Mutations at the interface of a nanobody and a DUF3019 protein

The target is a DUF3019 domain-containing protein from Colwelliaceae: MFSKWDIGVVLLTYGFFSTFTVSAQQQPATIMLSTNLSAMPAKCITLTQGRQCFASVTLRWQAPVKGNYCIYQEGKKQALDCWYNQQQNTTTFEFESSKSLQYKLVAYDQDQVIAHALIEVSWVHEASPRKRRWRLF

The starting nanobody, numbered sequentially along its chain, is: QVQLQESGGGLVQAGGSLRLSCAASGYPFSELHFGWYRQAPGKEREFVAAITFRGRTFYADSVKGRFTISRDNAKNTVYLQMNSLKPEDTAVYYCAASPDNPFTFDYWGQGTQVTVSS

Predicted complex (target, then binder):
């Protein structure tokens, strides 16, 4: 049970514990960009299904804060490209694939994938009918 | 396994230059990312510079404009050219390598001492 002055001390203590909601960061000048990873072109068209499609592709990325970022092709351990203490950039590479490939933007400061891009491979003609259509027999 | 051997450390006066070398073996050199880190007594190890397998370079703000990282794929060697050296550059310098990315490194050299006298 609090006395009058004990209550005052408790209130002062709680008053001094007023929220340090310093969650509001005093960040100077950092421009908050939206998170994005995009490819240009995002489509590669080959004549016939199953053929390698070739394109010079530029990936453009941006992130909400400066940091360390890499782009990976999904399923590959080695990064396609990486940037130190940046918030946006581009990389250009020679795409060669017979199938659509996905790419991911990784934020290393947060150990997190933050965006994806797809480079779609499509074709004008389907592959020839399978000689193995009889394998069920 | 990647093996890394640093060389070129030593004593130098402030304002001087040194070039560190890192010979790498045991993995295809052209597929590796490399970094240089340093650790002064009583301090945490800090990033100095990195170079990707594609040759893109990165620098800590404290060394930008003074230090240059480079690679020679024919000699399987990474270099750190250090110019305009300051007493605060005094540290053990470590070469690091990774097949995956230039921010987290799996393989480390023994380190080479750089001492910058005033």
């Amino acid at each position: 049970m609090f006395s009058k002055w004990d209550i005052g001390v408790v209130l002062l203590t709680y008053g001094f514990f007023s929220t340090f909601t310093v969650s509001a960061q005093q960040q100077p000048a950092t421009i908050m960009l939206s998170t994005n990873l995009s490819a240009m072109p995002a489509k590669c068209i080959t004549l016939t299904q199953g053929r390698q499609c070739f394109a010079s592709v530029t990936l453009r990325w941006q992130a909400p804060v400066k940091g360390n970022y890499c782009i990976y092709q999904e399923g590959k351990k080695q990064a396609l490209d990486c940037w130190y203490n940046q918030q946006q950039n581009t990389t250009t590479f020679e795409f060669e694939s017979s199938k659509s490939l996905q790419y991911k933007l990784v934020a290393y400061d947060q150990d997190q994938v933050i965006a994806h891009a797809l480079i779609e491979v499509s074709w004008v003609h389907e592959a020839s009918p399978r000689k193995r259509r009889w394998r069920l027999f | 396994q990647v093996q890394l051997q640093e060389s070129g450390g030593g004593l130098v006066q402030a304002g001087g230059s040194l070039r560190l070398s890192c010979a790498a073996s045991g993995y295809p050199f052209s597929e590796l990312h490399f970094g240089w880190y340093r650790q002064a007594p009583g301090k945490e190890r800090e990033f100095v510079a990195a170079i990707t397998f594609r040759g893109r370079t990165f620098y800590a703000d404290s060394v930008k404009g003074r230090f240059t990282i480079s690679r020679d794929n024919a000699k399987n060697t990474v270099y750190l050219q250090m110019n305009s050296l300051k007493p605060e550059d005094t540290a053990v310098y470590y070469c690091a390598a990774s097949p995956d990315n230039p921010f987290t490194f799996d393989y480390w050299g023994q380190g080479t001492q750089v001492t910058v006298s005033s």

All structures here are computed, so every effect on binding is a prediction rather than a measurement.

The first design makes P102→I in CDR3 and is predicted to bind more tightly, so it becomes the incumbent. Both residues rest against target C82. Isoleucine may suit this nonpolar spot better, or losing the proline ring may relax the loop, but the contacts do not settle it. Elsewhere, binder R54 loses its salt bridge to target D81.

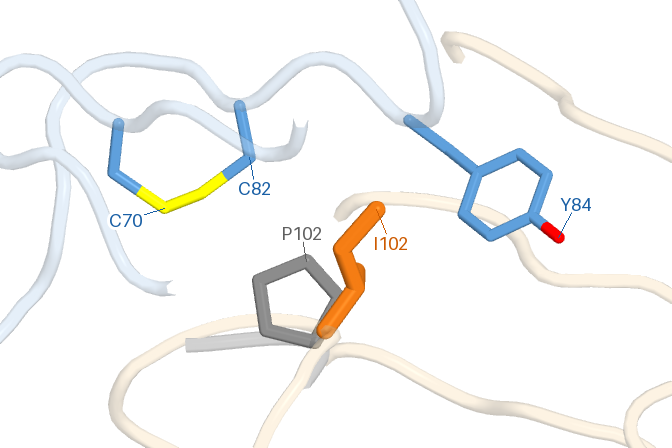
P102→I is shown with target C70, C82 and Y84, with the old side chain gray, the new one orange and the target residues blue. Here and below, any dashes link polar atoms that lie close in one sampled model; the description keeps to bonds found in a majority of the models.

With F58→K in CDR2, predicted affinity decreases sharply. The phenylalanine lies across target C82, W83, Y84 and Q86, and a flexible, charged lysine is probably a poor substitute on that largely aromatic surface. The variant cannot be placed reliably on the target.

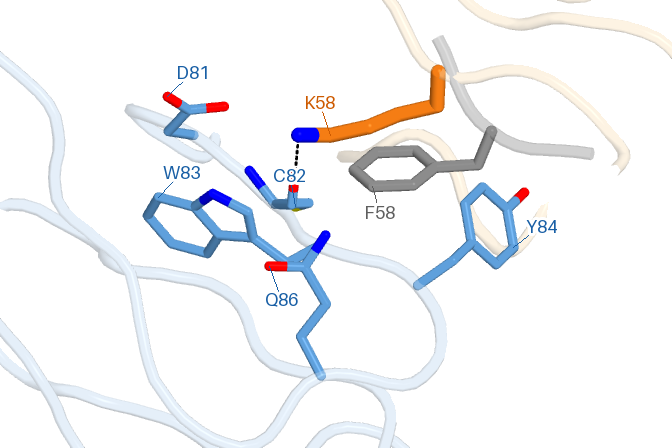
F58→K is shown beside target D81, C82, W83, Y84 and Q86.

Combining R56→Q in CDR2 with P99→I and F103→Y in CDR3 ranks far lower, and the nanobody docks differently. Binder residue 56 gives up its salt bridge to target D81 and moves to target C70, Y72, C82 and Y108. Residue 99 loses its backbone hydrogen bond to target Q78, while the new tyrosine hydrogen-bonds to target N68 and D109. No single mutation can be blamed for the rearrangement.

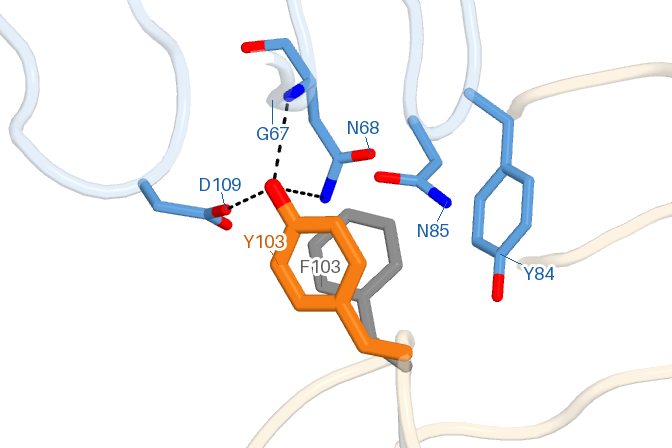
F103→Y is shown near target N68, Y84 and D109, with the old binder laid onto the new pose.

The next design carries R56→M with the CDR3 mutations I102→M and T104→V, and is predicted to impair binding severely. There is no trustworthy complex to inspect. Methionine cannot replace the arginine's salt bridge to target D81, which may matter, but the side chains facing target C82 and grazing target Y108 change too.

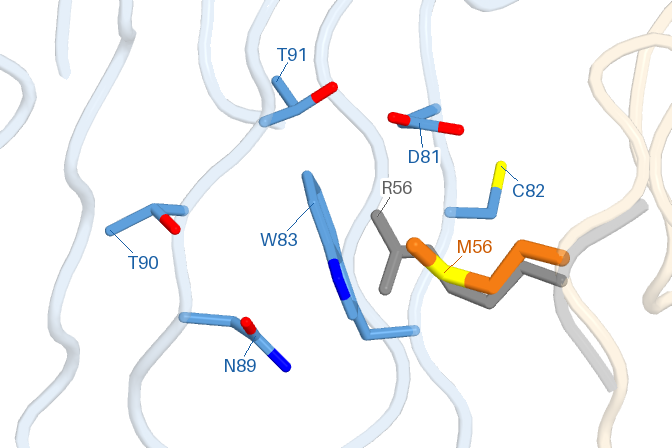
R56→M is shown with target D81, W83, T90 and their neighbors.

F58→V alone ranks far below the incumbent. Valine still reaches target Y84 but loses the ring's contacts with C82, W83 and Q86. Hydrophobicity alone seems insufficient here, since the short side chain covers so little of the strand.

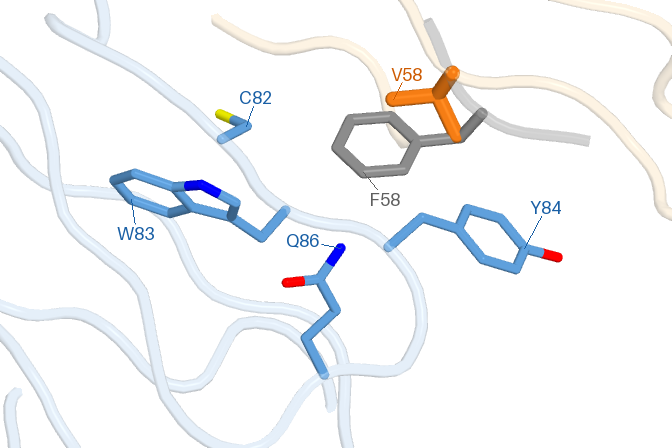
F58→V is shown against target C82, W83, Y84 and Q86.

Together, E31→D in CDR1, R56→K in CDR2 and D100→Y in CDR3 are predicted to improve binding, and all three are carried forward. Lysine keeps the salt bridge to target D81 and adds a hydrogen bond to the target C82 backbone. Binder D31 only brushes target Q78, where the glutamate had a backbone hydrogen bond. Binder Y100, like the aspartate, leans on target K77 and pairs backbone to backbone with target A79. Its ring may offer that lysine more surface, though the gain belongs to the mutations as a group.

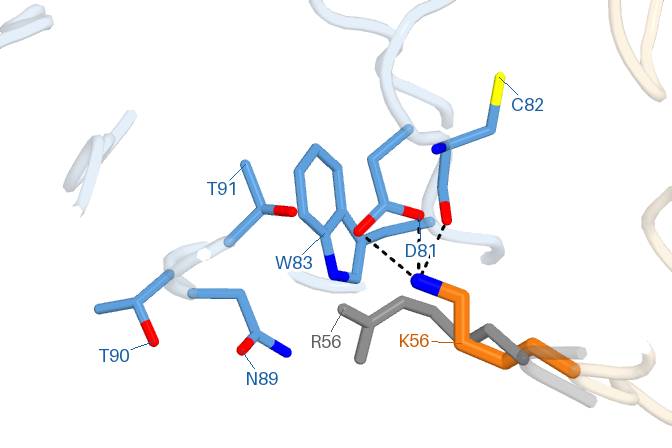
R56→K is shown with target D81, C82, W83 and nearby residues.

With F58→N, predicted affinity increases, giving a new incumbent. Asparagine keeps contact with target W83 and Y84 and adds hydrogen bonds to the backbone of target C82 and Y84. An amide can both donate and accept, which plausibly suits the exposed backbone of a strand. Nearby, binder K56 loses its salt bridge and its bond to target C82, while binder T52 gains a hydrogen bond to target D81.

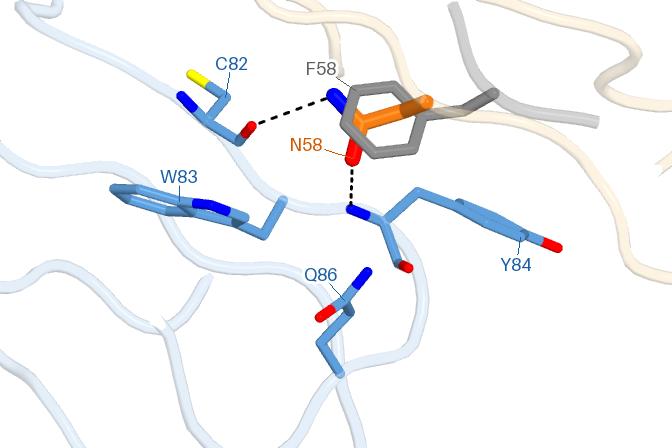
F58→N is shown alongside target C82, W83, Y84 and Q86.

Pairing H33→F in CDR1 with the reversion K56→R ranks higher, and the incumbent takes both. Histidine touched target A79, whereas phenylalanine covers Q78 as well. Arginine restores the salt bridge to target D81 and reaches the backbone of target T90, although binder R54 loses its own links to D81 and T91. Either mutation, or both, could supply the benefit.

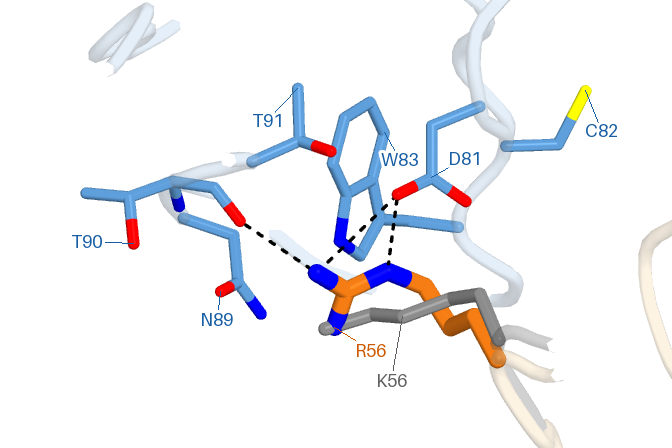
K56→R is shown among target D81, W83, T90 and T91.

A design with F33→M, N58→P and F103→Y, one in each CDR, is predicted to bind much more weakly. It yields no dependable pose. Proline lacks the amide that bonds to the backbone of target C82 and Y84, making it a reasonable suspect, but this design cannot separate the three effects.

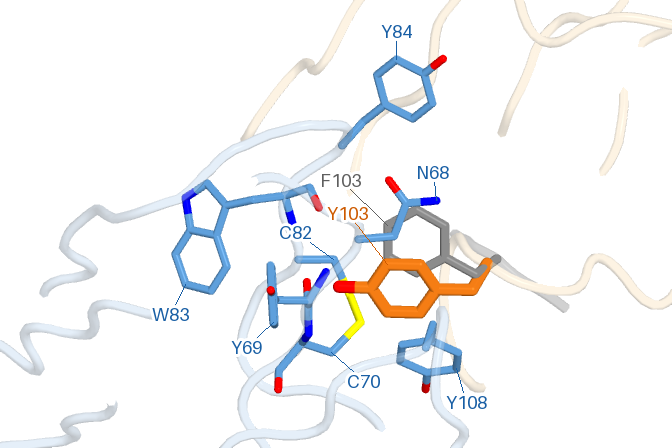
F103→Y is shown near target N68, C70, Y84 and Y108, with the variant laid onto the earlier design's pose.

N58→R is predicted to diminish binding. Arginine forms a salt bridge with target D81 and retains the C82 backbone bond and W83 contact, but it neither bonds to nor lies against target Y84. The new charge pair, with an aspartate that binder R56 already engages, apparently fails to repay that loss.

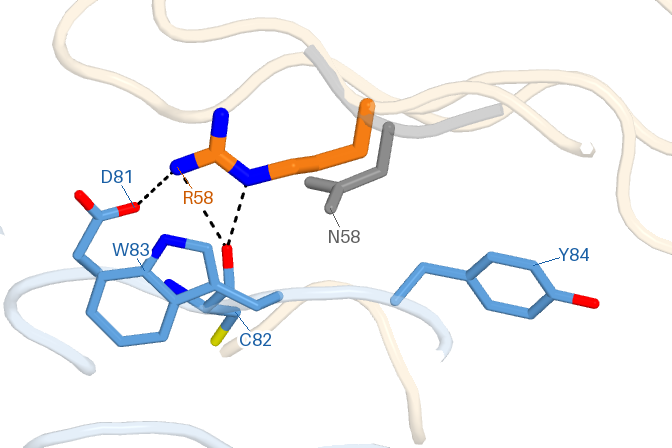
N58→R is shown with target D81, C82, W83 and Y84.

Y100→W in CDR3 leaves predicted affinity essentially unchanged, so tyrosine stays. Tryptophan preserves the contact with target K77 and the backbone pairing with A79, and also touches Q78. That pairing persists with aspartate, tyrosine and tryptophan, suggesting that the main chain does much of the work and a larger ring adds little.

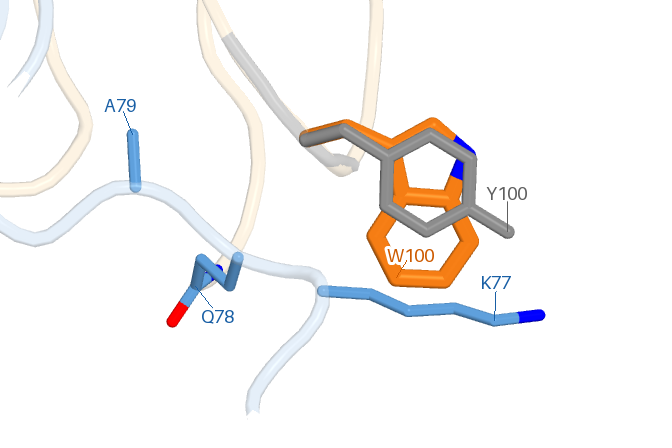
Y100→W is shown next to target K77, Q78 and A79.

N58→V ranks lower than the incumbent. Valine again touches only target Y84, giving up the W83 contact and the amide's hydrogen bonds to the backbone. As in its comparison with phenylalanine, it appears to engage too little of this strand.

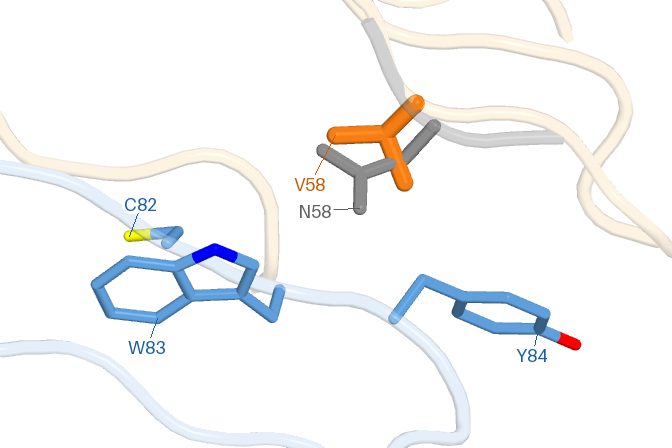
N58→V is shown facing target C82, W83 and Y84.

F33→T in CDR1 with R54→Y in CDR2 is predicted to impair binding greatly. Threonine makes no lasting contact where phenylalanine covered target Q78 and A79. Tyrosine merely grazes target L80, whereas arginine bonded to the backbone of L80 and T92 and lay against L80 and F93. Both sites lose contacts, so their shares of the damage are unclear.

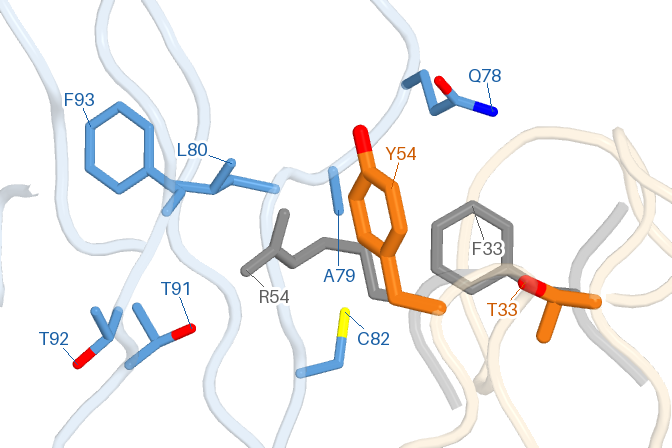
R54→Y and F33→T are shown with target Q78, A79, L80, T92 and F93.

On its own, F33→M ranks about level with the incumbent, which keeps its phenylalanine. Methionine holds on to target A79 but not Q78, which instead gains a backbone hydrogen bond from binder P99. A sizable nonpolar side chain seems adequate here, and the earlier large drop with this mutation more likely involves N58→P or F103→Y.

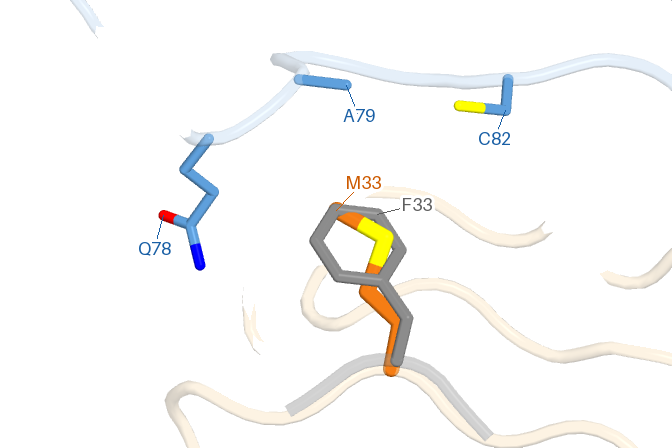
F33→M is shown beside target Q78, A79 and C82.

The design combining F53→L in CDR2 with F103→Y in CDR3 is predicted to bind more weakly. Leucine maintains the contact with target Q78. Tyrosine stays against target N68, C70 and Y108, but trades packing with Y69, W83 and Y84 for hydrogen bonds to their backbone, while binder N101 loses its hydrogen bond to target Y108. Burying a hydroxyl may cost more than the new bonds return, although the leucine could also be responsible.

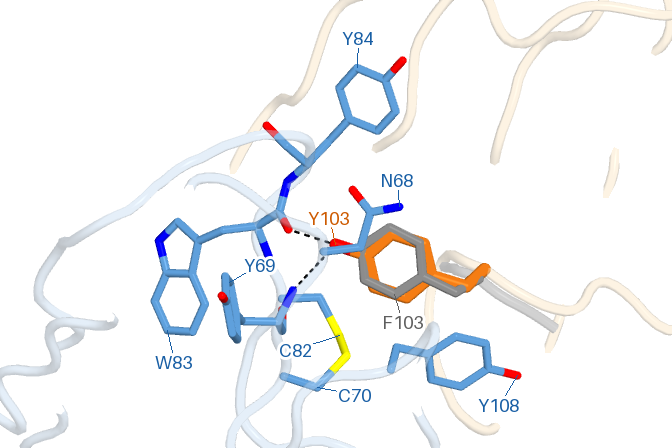
F103→Y is shown amid target N68, Y69, C70, W83, Y84 and Y108.

The best design overall carries E31→D, H33→F, F58→N, D100→Y and P102→I, with the original arginine back at position 56. It ranks far higher than the start, and its interface is predicted with confidence. Its sequence is: QVQLQESGGGLVQAGGSLRLSCAASGYPFSDLFFGWYRQAPGKEREFVAAITFRGRTNYADSVKGRFTISRDNAKNTVYLQMNSLKPEDTAVYYCAASPYNIFTFDYWGQGTQVTVSS

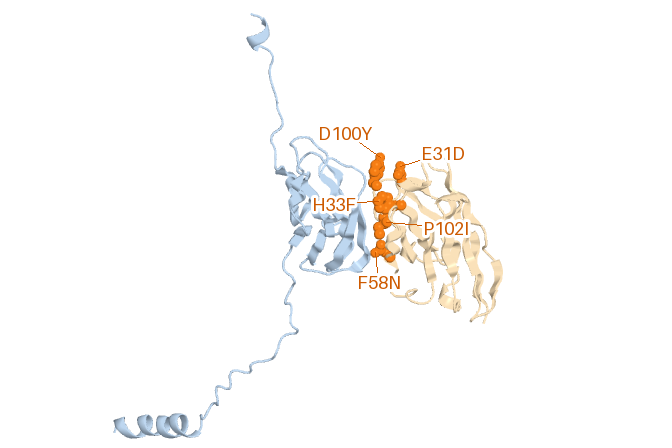
The whole final complex is shown with the target pale blue, the binder pale orange and the side chains that differ from the start as orange spheres.

The predictions favor a binder that follows the target from K77 to Y84, engaging both backbone and side chains. The clearest preference is at binder position 58, where asparagine bonds to the backbone of target C82 and Y84 while touching W83 and Y84. Phenylalanine is a lower-ranked alternative. Lysine, arginine and valine are best avoided there, and proline is suspect. Elsewhere in CDR2, the favored design uses R56 to pair with target D81 and R54 to reach the backbone of target L80 and T92. Designs with neutral residues at either position rank far lower, though always with other mutations present.

Around these polar contacts, the models favor nonpolar bulk: phenylalanine or methionine at binder 33 over target A79, tyrosine or tryptophan at 100 beside target K77, and isoleucine at 102 on target C82. Binder F103 fills the patch around target C70, Y84 and Y108 and is best left alone, since every design with tyrosine there ranks lower, although none tests it in isolation. An added salt bridge or hydrogen bond does not reliably raise predicted affinity when existing contacts are given up to make it.